# Side-chain substitutions in a minibinder against a bacterial transglutaminase-like protein

The target is a bacterial protein containing a transglutaminase-like domain, and the sequence shown may represent a single domain of it.

Target sequence: MKDIKRLVNQFRDAMDVARDEGEFDKDFSFYKFPRGCCGDASDLLAQFLLENGIRTYYVCGTYRDGSFENSQSHAWLLADNQTIIDITGDQFRDNPDFLNYDKSVYVGAEDDFHRLFEVEDRDVRENIGLDALGSMCQPRLNGLYRKIIKYI

The starting design is a helical minibinder of 67 residues: MYFEDLEELREYVYGVIDLAEDYAEETGIKDKDKIIALALEYLKYQLRGLEGIYERAKEIVYEKMNQ

Predicted structure:
Amino acid sequence: MKDIKRLVNQFRDAMDVARDEGEFDKDFSFYKFPRGCCGDASDLLAQFLLENGIRTYYVCGTYRDGSFENSQSHAWLLADNQTIIDITGDQFRDNPDFLNYDKSVYVGAEDDFHRLFEVEDRDVRENIGLDALGSMCQPRLNGLYRKIIKYI
Amino acid sequence: MYFEDLEELREYVYGVIDLAEDYAEETGIKDKDKIIALALEYLKYQLRGLEGIYERAKEIVYEKMNQ
């Protein structure tokens, strides 16, 4: 737990510095980090944790409020069966439907925020590295990763 | 993925189309149908679990790229 939390804090801090240095300014989606980046950020963090000997699973959950266009999704990581690792929950800080969640780093058991999302077994996958991702994902995410680790 | 409205989704989808076109240029892909497939594959992954939103995104791709 503490080693995981330290590494996760280190990686999120590096992402914040990279953003402030303008490293994400030309990426079509990551320039808004942490907004709208939960899946990409999870993949990037999973690579860092894997390099440090920590295996994780990618989780995508959905929150449906009864209308087609009000369904939202959120992605995070699981370690050691049940430990939630989330570095983009703070994208929801201004949204009361999501509890105004403002934690830039969460490492722990399932809390009320993550319980909002429904997770299906098919929406969980083991993380085996950025090089295993599909066609356009791999080169883009490897590029972002190189920028982030400059600030580790 | 959180979208406040259709305009935000459209902006995101346009960005994915641009990414697919850049990737196609760098890898020598010229076939428009293949470029569309790249964009749709990416969107299907990013919007999994959001079937209705994905269908809207697919419509935006075809509308933008001559469908």

The site spans helices, strands and loops. The binder's first two helices cover a hydrophobic patch formed by target Phe28, Met136 and Cys137, while its N-terminal loop lies along target Arg35, Gln72, Ser73 and Phe92. Below, target residues are labelled as such, and all others belong to the binder.

All structures and binding effects described here are computed predictions, not experimental measurements. Each step is built on the running best and compared with it.

## 1. p.Gly15Phe and p.Leu38Ile

With p.Gly15Phe and p.Leu38Ile, the design is predicted to bind worse. In helix 1, Phe15 reaches target Phe28, Ser29 and Arg140, but Tyr12 and Val16 lose their contacts with target Phe28. In helix 2, Ile38 only grazes target Met136, against which leucine rested. The new ring may displace its neighbours, although the two effects cannot be separated.

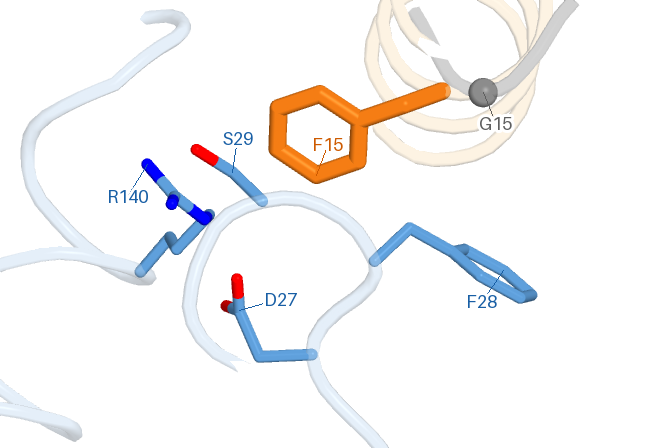
The p.Gly15Phe substitution near target Phe28, Ser29 and Arg140, with the old side chain gray, the new one orange and target residues blue. Here and below, any dashes link polar atoms that lie close in one sampled model; the text counts only contacts that most of the models share.

## 2. p.Tyr12Ile and p.Gly52Ile

The pair p.Tyr12Ile and p.Gly52Ile is also predicted to bind worse. Tyr12 lies against target Phe28, whereas the shorter isoleucine scarcely reaches it. In helix 3, Gly52 brushes target Phe68, and Ile52 finds no lasting partner. A new salt bridge from Glu11 to target Lys32 apparently does not compensate.

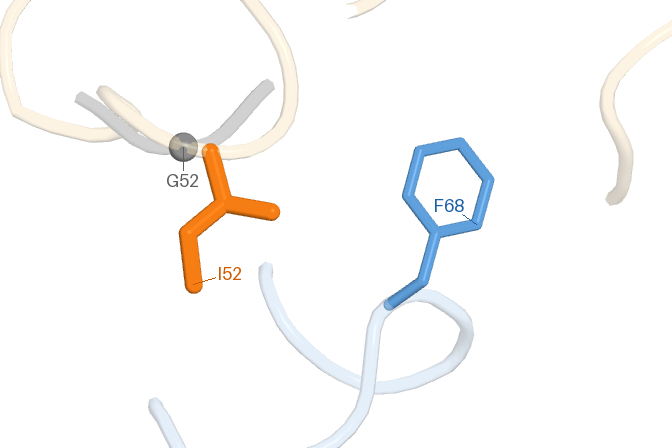
The p.Gly52Ile substitution with target Phe68.

## 3. p.Leu38Phe and p.Gln46Phe

Introducing p.Leu38Phe and p.Gln46Phe into helix 2 gives a design predicted to bind worse. Phe38 makes only marginal contact with target Met136, and Phe46 loses the hydrogen bond from glutamine to target Asp40. A nonpolar ring has no comparable donor to offer a carboxylate, which may contribute.

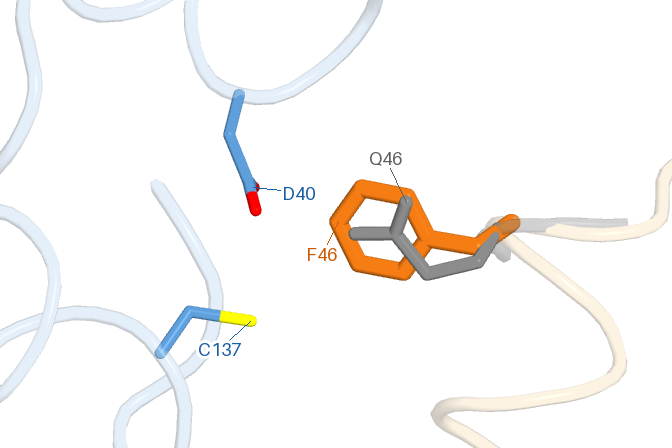
The p.Gln46Phe substitution with target Asp40 and Cys137.

## 4. p.Phe3Ile

The single substitution p.Phe3Ile is predicted to bind better. Both residues hydrogen-bond to target Gln72 through their backbone, so the visible gains lie nearby: Met1 meets target Gly36, and Tyr2 meets target Gln91. The smaller, branched side chain may help the N-terminal loop settle into place. Ile3 is carried forward in the new running best.

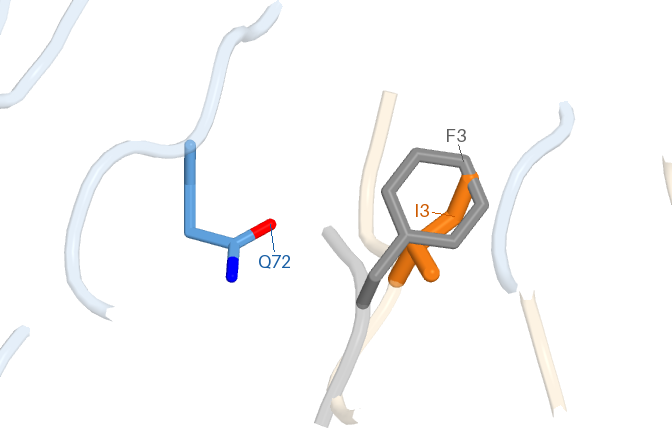
The p.Phe3Ile substitution beside target Gln72.

## 5. p.Glu8Asp and p.Arg48Met

Combining p.Glu8Asp with p.Arg48Met yields a design predicted to bind far worse, with no reliable placement on the target. In the running best, Glu8 of helix 1 forms salt bridges with target Lys32 and Arg35, while the loop residue Arg48 sits near the like-charged target Arg125. Aspartate may be too short for those bridges, but the variant's contacts are unknown.

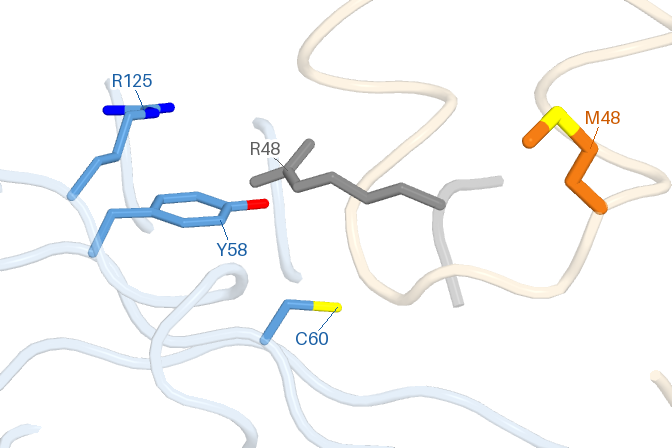
The p.Arg48Met substitution near target Tyr58, Cys60 and Arg125, with the variant laid onto the earlier pose.

## 6. p.Tyr2Gln and p.Glu51Tyr

A design carrying p.Tyr2Gln and p.Glu51Tyr is predicted to bind far worse. Tyr2 nestles among target Arg35, Gln72, Gln91 and Phe92 and hydrogen-bonds to target Asn95. Glutamine, lacking the broad ring, retains only the contact with target Phe92. In helix 3, Tyr51 gives up the glutamate's salt bridge to target Arg64 without a stable replacement. Either loss could matter.

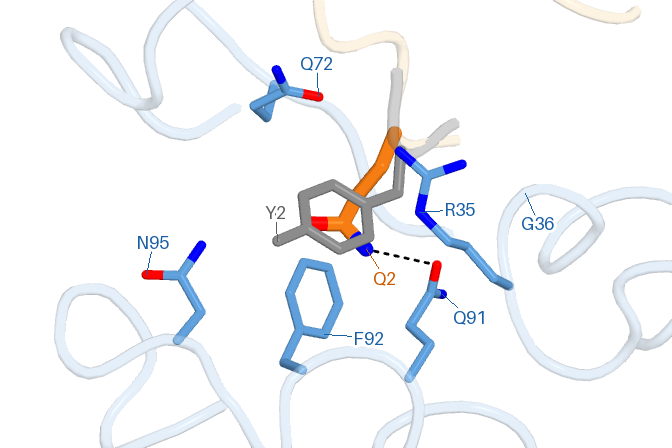
The p.Tyr2Gln substitution among target Arg35, Gln72, Gln91, Phe92 and Asn95.

## 7. p.Glu8Asp and p.Arg48Leu

When p.Glu8Asp accompanies p.Arg48Leu, the design is predicted to bind far worse, and its position on the target is uncertain. As in step 5, removing the positive charge near target Arg125 brings no net benefit. The shared shortening of Glu8, the partner of target Lys32 and Arg35, is a plausible cause. However, both variants also lose Arg48, so neither position can be singled out.

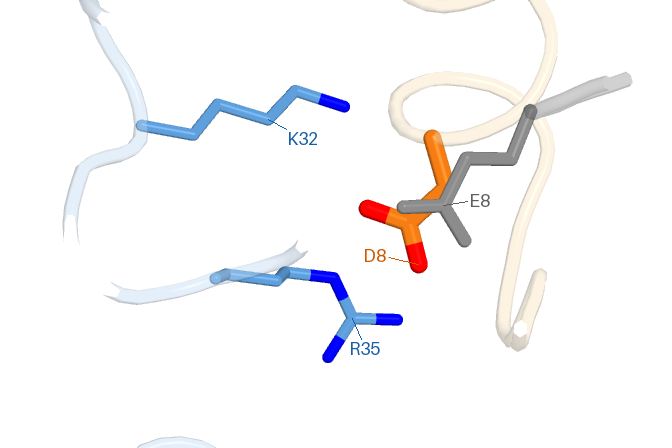
The p.Glu8Asp substitution near target Lys32 and Arg35, with the variant laid onto the earlier pose.

## 8. p.Gln46Lys and p.Leu50Met

Together, p.Gln46Lys and p.Leu50Met are predicted to bind better. Gln46 is only loosely in touch with target Asp40 in the running best, whereas the longer, positive lysine forms a salt bridge with it. In the loop after helix 2, Met50 keeps leucine's contacts with target Gln72 and Ser73 but leaves target Ser71, which now hydrogen-bonds to the Gly49 backbone. Charge pairing is an attractive explanation, though it is not tested alone. Both substitutions join the running best.

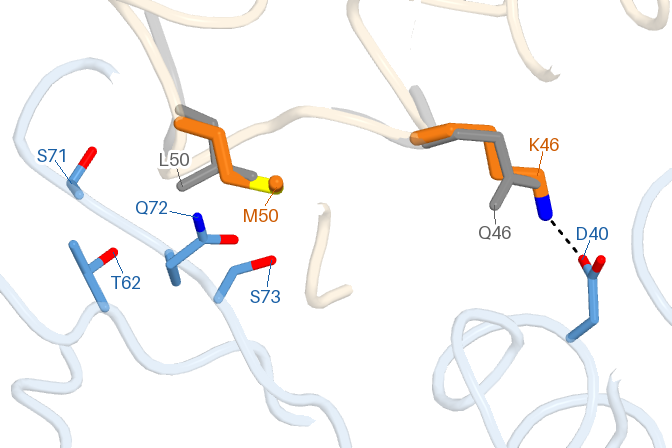
The p.Gln46Lys and p.Leu50Met substitutions with target Asp40, Ser71, Gln72 and Ser73.

## 9. p.Tyr2Trp and p.Tyr45Glu

The variant with p.Tyr2Trp and p.Tyr45Glu is predicted to bind worse. Trp2 stays against target Arg35 and Phe92 and gains a backbone hydrogen bond to the former. It loses target Gln72 and Phe98, and touches target Asn95 without tyrosine's hydrogen bond. In helix 2, Tyr45 hydrogen-bonds to target Arg125, which Glu45 hardly reaches despite its complementary charge. Leu6 and Leu9 also part from target Phe68.

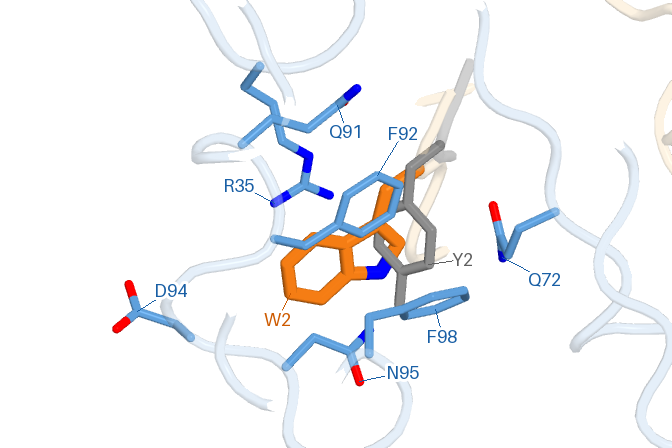
The p.Tyr2Trp substitution among target Arg35, Gln72, Phe92, Asn95 and Phe98.

## 10. p.Met1Leu and p.Ala20Tyr

After p.Met1Leu and p.Ala20Tyr, the design is predicted to bind far worse. Leu1 preserves the contact with target Gly36 and the backbone hydrogen bonds to target Ser73. Tyr20 in helix 1 touches target Met136, as alanine does, but Leu38 loses that residue and Tyr23 loses target Ser135. Crowding by the larger ring is possible, although the retained contacts leave the size of the decline unexplained.

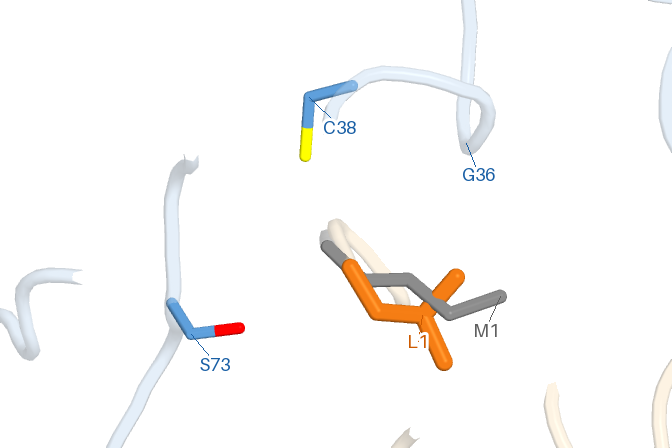
The p.Met1Leu substitution near target Gly36, Cys38 and Ser73.

## 11. p.Met1Thr and p.Leu19Trp

The combination of p.Met1Thr and p.Leu19Trp is likewise predicted to bind far worse. Thr1 keeps methionine's interactions with target Gly36 and Ser73. In helix 1, Trp19 retains target Phe28 and Met136 but loses leucine's contact with target Arg140, and Ala20 separates from target Met136. The indole may fit this patch poorly. Since this step and the previous one both replace Met1, a role for its side chain also remains possible.

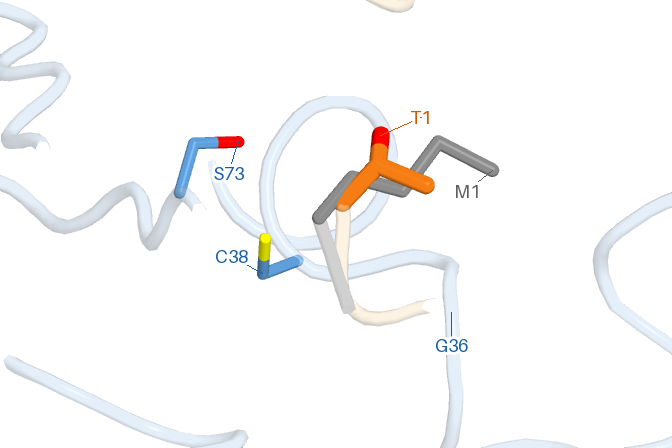
The p.Met1Thr substitution near target Gly36, Cys38 and Ser73.

## 12. p.Glu4Lys and p.Leu38Ser

With p.Glu4Lys and p.Leu38Ser, the design is predicted to bind about as well as the running best, which is retained. Lys4 in the N-terminal loop replaces a salt bridge to target Arg35 with contact between like-charged residues. Ser38 has little of leucine's contact with target Met136. Neither original interaction appears essential, which weakens the case for blaming position 38 in steps 1 and 3.

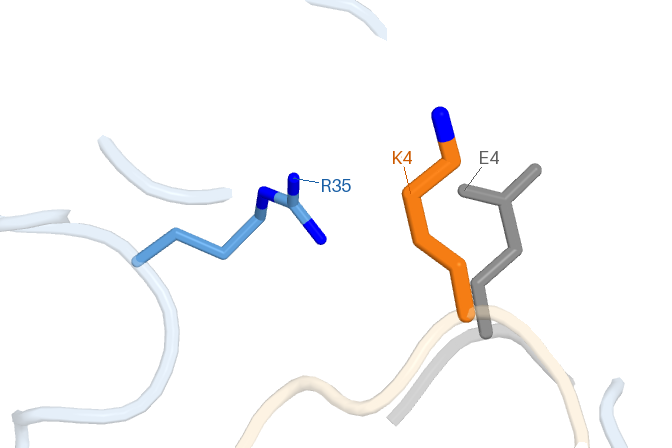
The p.Glu4Lys substitution beside target Arg35.

## 13. p.Tyr2Trp

On its own, p.Tyr2Trp is predicted to bind worse. Tryptophan contacts target Arg35, Gln72 and Phe92, but loses target Phe98 and the hydrogen bond to target Asn95. This pocket seems to suit tyrosine's ring size and hydroxyl better than a larger aromatic surface. The substitution could therefore account for step 9 without any penalty from Glu45.

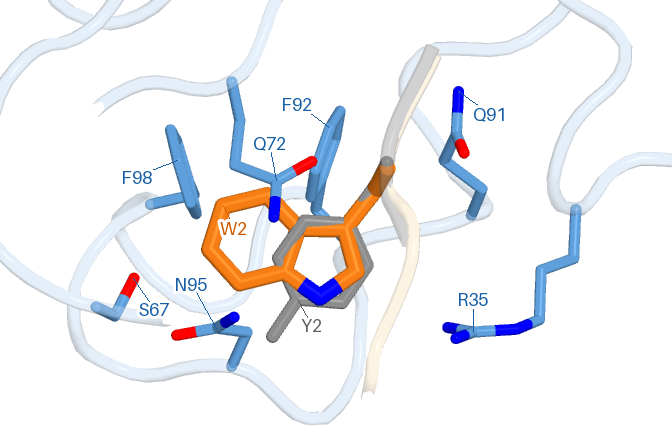
The p.Tyr2Trp substitution with target Arg35, Gln72, Phe92, Asn95 and Phe98.

## 14. p.Tyr42Met and p.Glu51Arg

Pairing p.Tyr42Met with p.Glu51Arg produces a design predicted to bind far worse, for which no dependable binding arrangement emerges. In the running best, Tyr42 of helix 2 rests against target Met136 and Cys137 and hydrogen-bonds to target Arg140, while Glu51 only skims target Ser71. Methionine lacks both the ring and the hydroxyl, but the charge reversal at position 51 may also contribute.

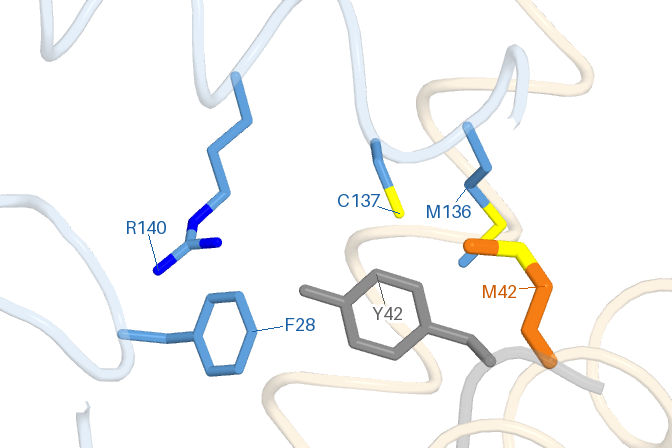
The p.Tyr42Met substitution near target Phe28, Met136, Cys137 and Arg140, with the variant laid onto the earlier pose.

## 15. p.Leu19Tyr and p.Tyr45Glu

The design with p.Leu19Tyr and p.Tyr45Glu is predicted to bind better. Tyr19 keeps leucine's contacts with target Phe28, Met136 and Arg140 and adds hydrogen bonds to the backbone of the latter two. Nearby, Tyr23 gains target Pro139 while losing its hydrogen bond to target Ser135, and Tyr42 gains target Phe28. Glu45 again forfeits the hydrogen bond to target Arg125.

The contacts suggest that tyrosine suits position 19 by combining packing with a polar tip, though the substitution is not isolated. Both changes enter the running best.

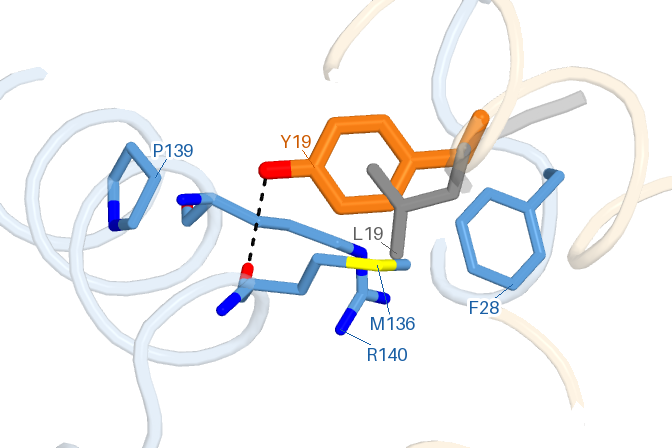
The p.Leu19Tyr substitution with target Phe28, Met136, Pro139 and Arg140.

## 16. p.Val16Leu and p.Tyr42Val

Adding p.Val16Leu and p.Tyr42Val gives a variant predicted to bind worse. Leu16 maintains valine's contact with target Phe28. The small Val42 keeps only target Met136, losing target Phe28, Cys137 and the hydrogen bond to target Arg140. Tyr19 also loses its bond to the target Arg140 backbone. Together with step 14, this suggests that Tyr42 helps hold the patch together.

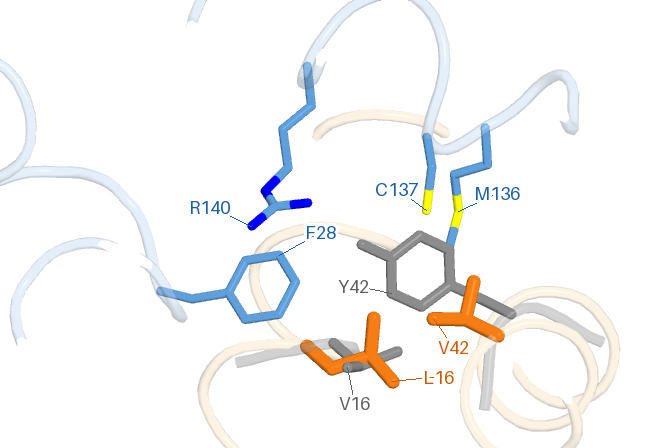
The p.Val16Leu and p.Tyr42Val substitutions with target Phe28, Met136, Cys137 and Arg140.

## 17. p.Gly15Val

Taken alone, p.Gly15Val is predicted to bind far worse. Valine presses against target Phe28, which glycine merely brushes, but Tyr12 loses that ring. Glu8 also loses its salt bridge to target Lys32, and Tyr2 leaves target Arg35. New salt bridges from Glu45 to target Arg125 and from Arg48 to target Asp123 do not make up the difference. As in step 1, a side chain here seems to disturb how helix 1 sits.

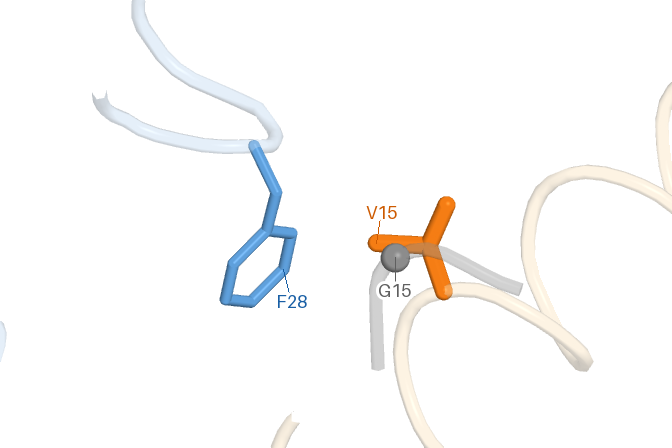
The p.Gly15Val substitution beside target Phe28.

## 18. p.Val16Ala and p.Met50Leu

The substitutions p.Val16Ala and p.Met50Leu result in a design predicted to bind worse. Ala16 still touches target Phe28, and Leu50 regains target Ser71 alongside target Gln72 and Ser73. Further along helix 1, Ala20 loses target Met136, and Tyr23 exchanges target Pro139 for a hydrogen bond to target Ser135. Looser helix packing is possible, but the contacts identify no clear cause.

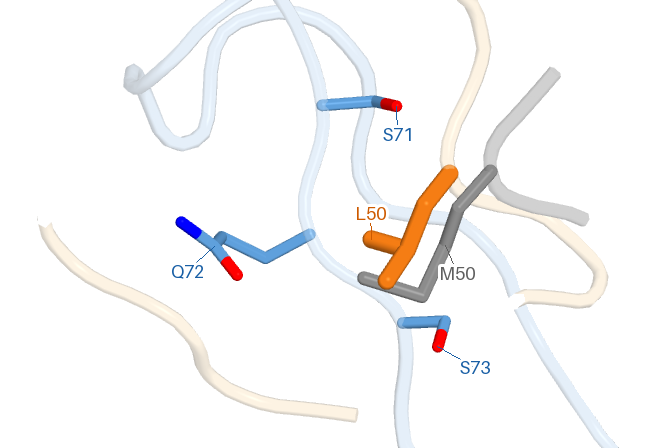
The p.Met50Leu substitution with target Ser71, Gln72 and Ser73.

## The final design and the target's preferences

The overall best is the design from step 15, carrying p.Phe3Ile, p.Leu19Tyr, p.Tyr45Glu, p.Gln46Lys and p.Leu50Met. It is predicted to bind far better than the starting design, and its interface is modelled with confidence.

Final sequence: MYIEDLEELREYVYGVIDYAEDYAEETGIKDKDKIIALALEYLKEKLRGMEGIYERAKEIVYEKMNQ

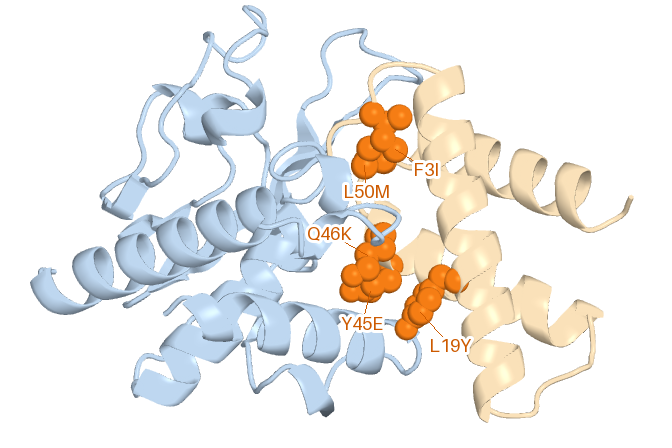
The whole final complex, with the target pale blue, the binder pale orange and side chains that differ from the start shown as orange spheres.

Around target Phe28, Met136 and Arg140, the predictions favor tyrosines at binder positions 19 and 42, which supply both nonpolar surface and hydrogen bonds. Tyr12, Val16, Ala20 and Tyr23 complete this patch, with glycine at position 15 leaving room for the target ring.

At the N-terminus, they favor Met1 with its backbone bonded to target Ser73, tyrosine at position 2 reaching target Asn95, and isoleucine over phenylalanine at position 3. The preferred design also places a long acidic side chain at position 8 against target Lys32 and Arg35, lysine at position 46 against target Asp40, and flexible methionine at position 50 along target Gln72 and Ser73. Positions 4, 38 and 45 appear more tolerant.

The clearest changes to avoid, each tested alone, are valine at position 15 and tryptophan at position 2. Paired substitutions also argue, less directly, against tryptophan at 19, bulk at 20, removing the ring at 12 or 42, and shortening Glu8 while replacing Arg48. Overall, the predictions favor side chains that add complementary polar interactions while leaving their neighbours' packing intact.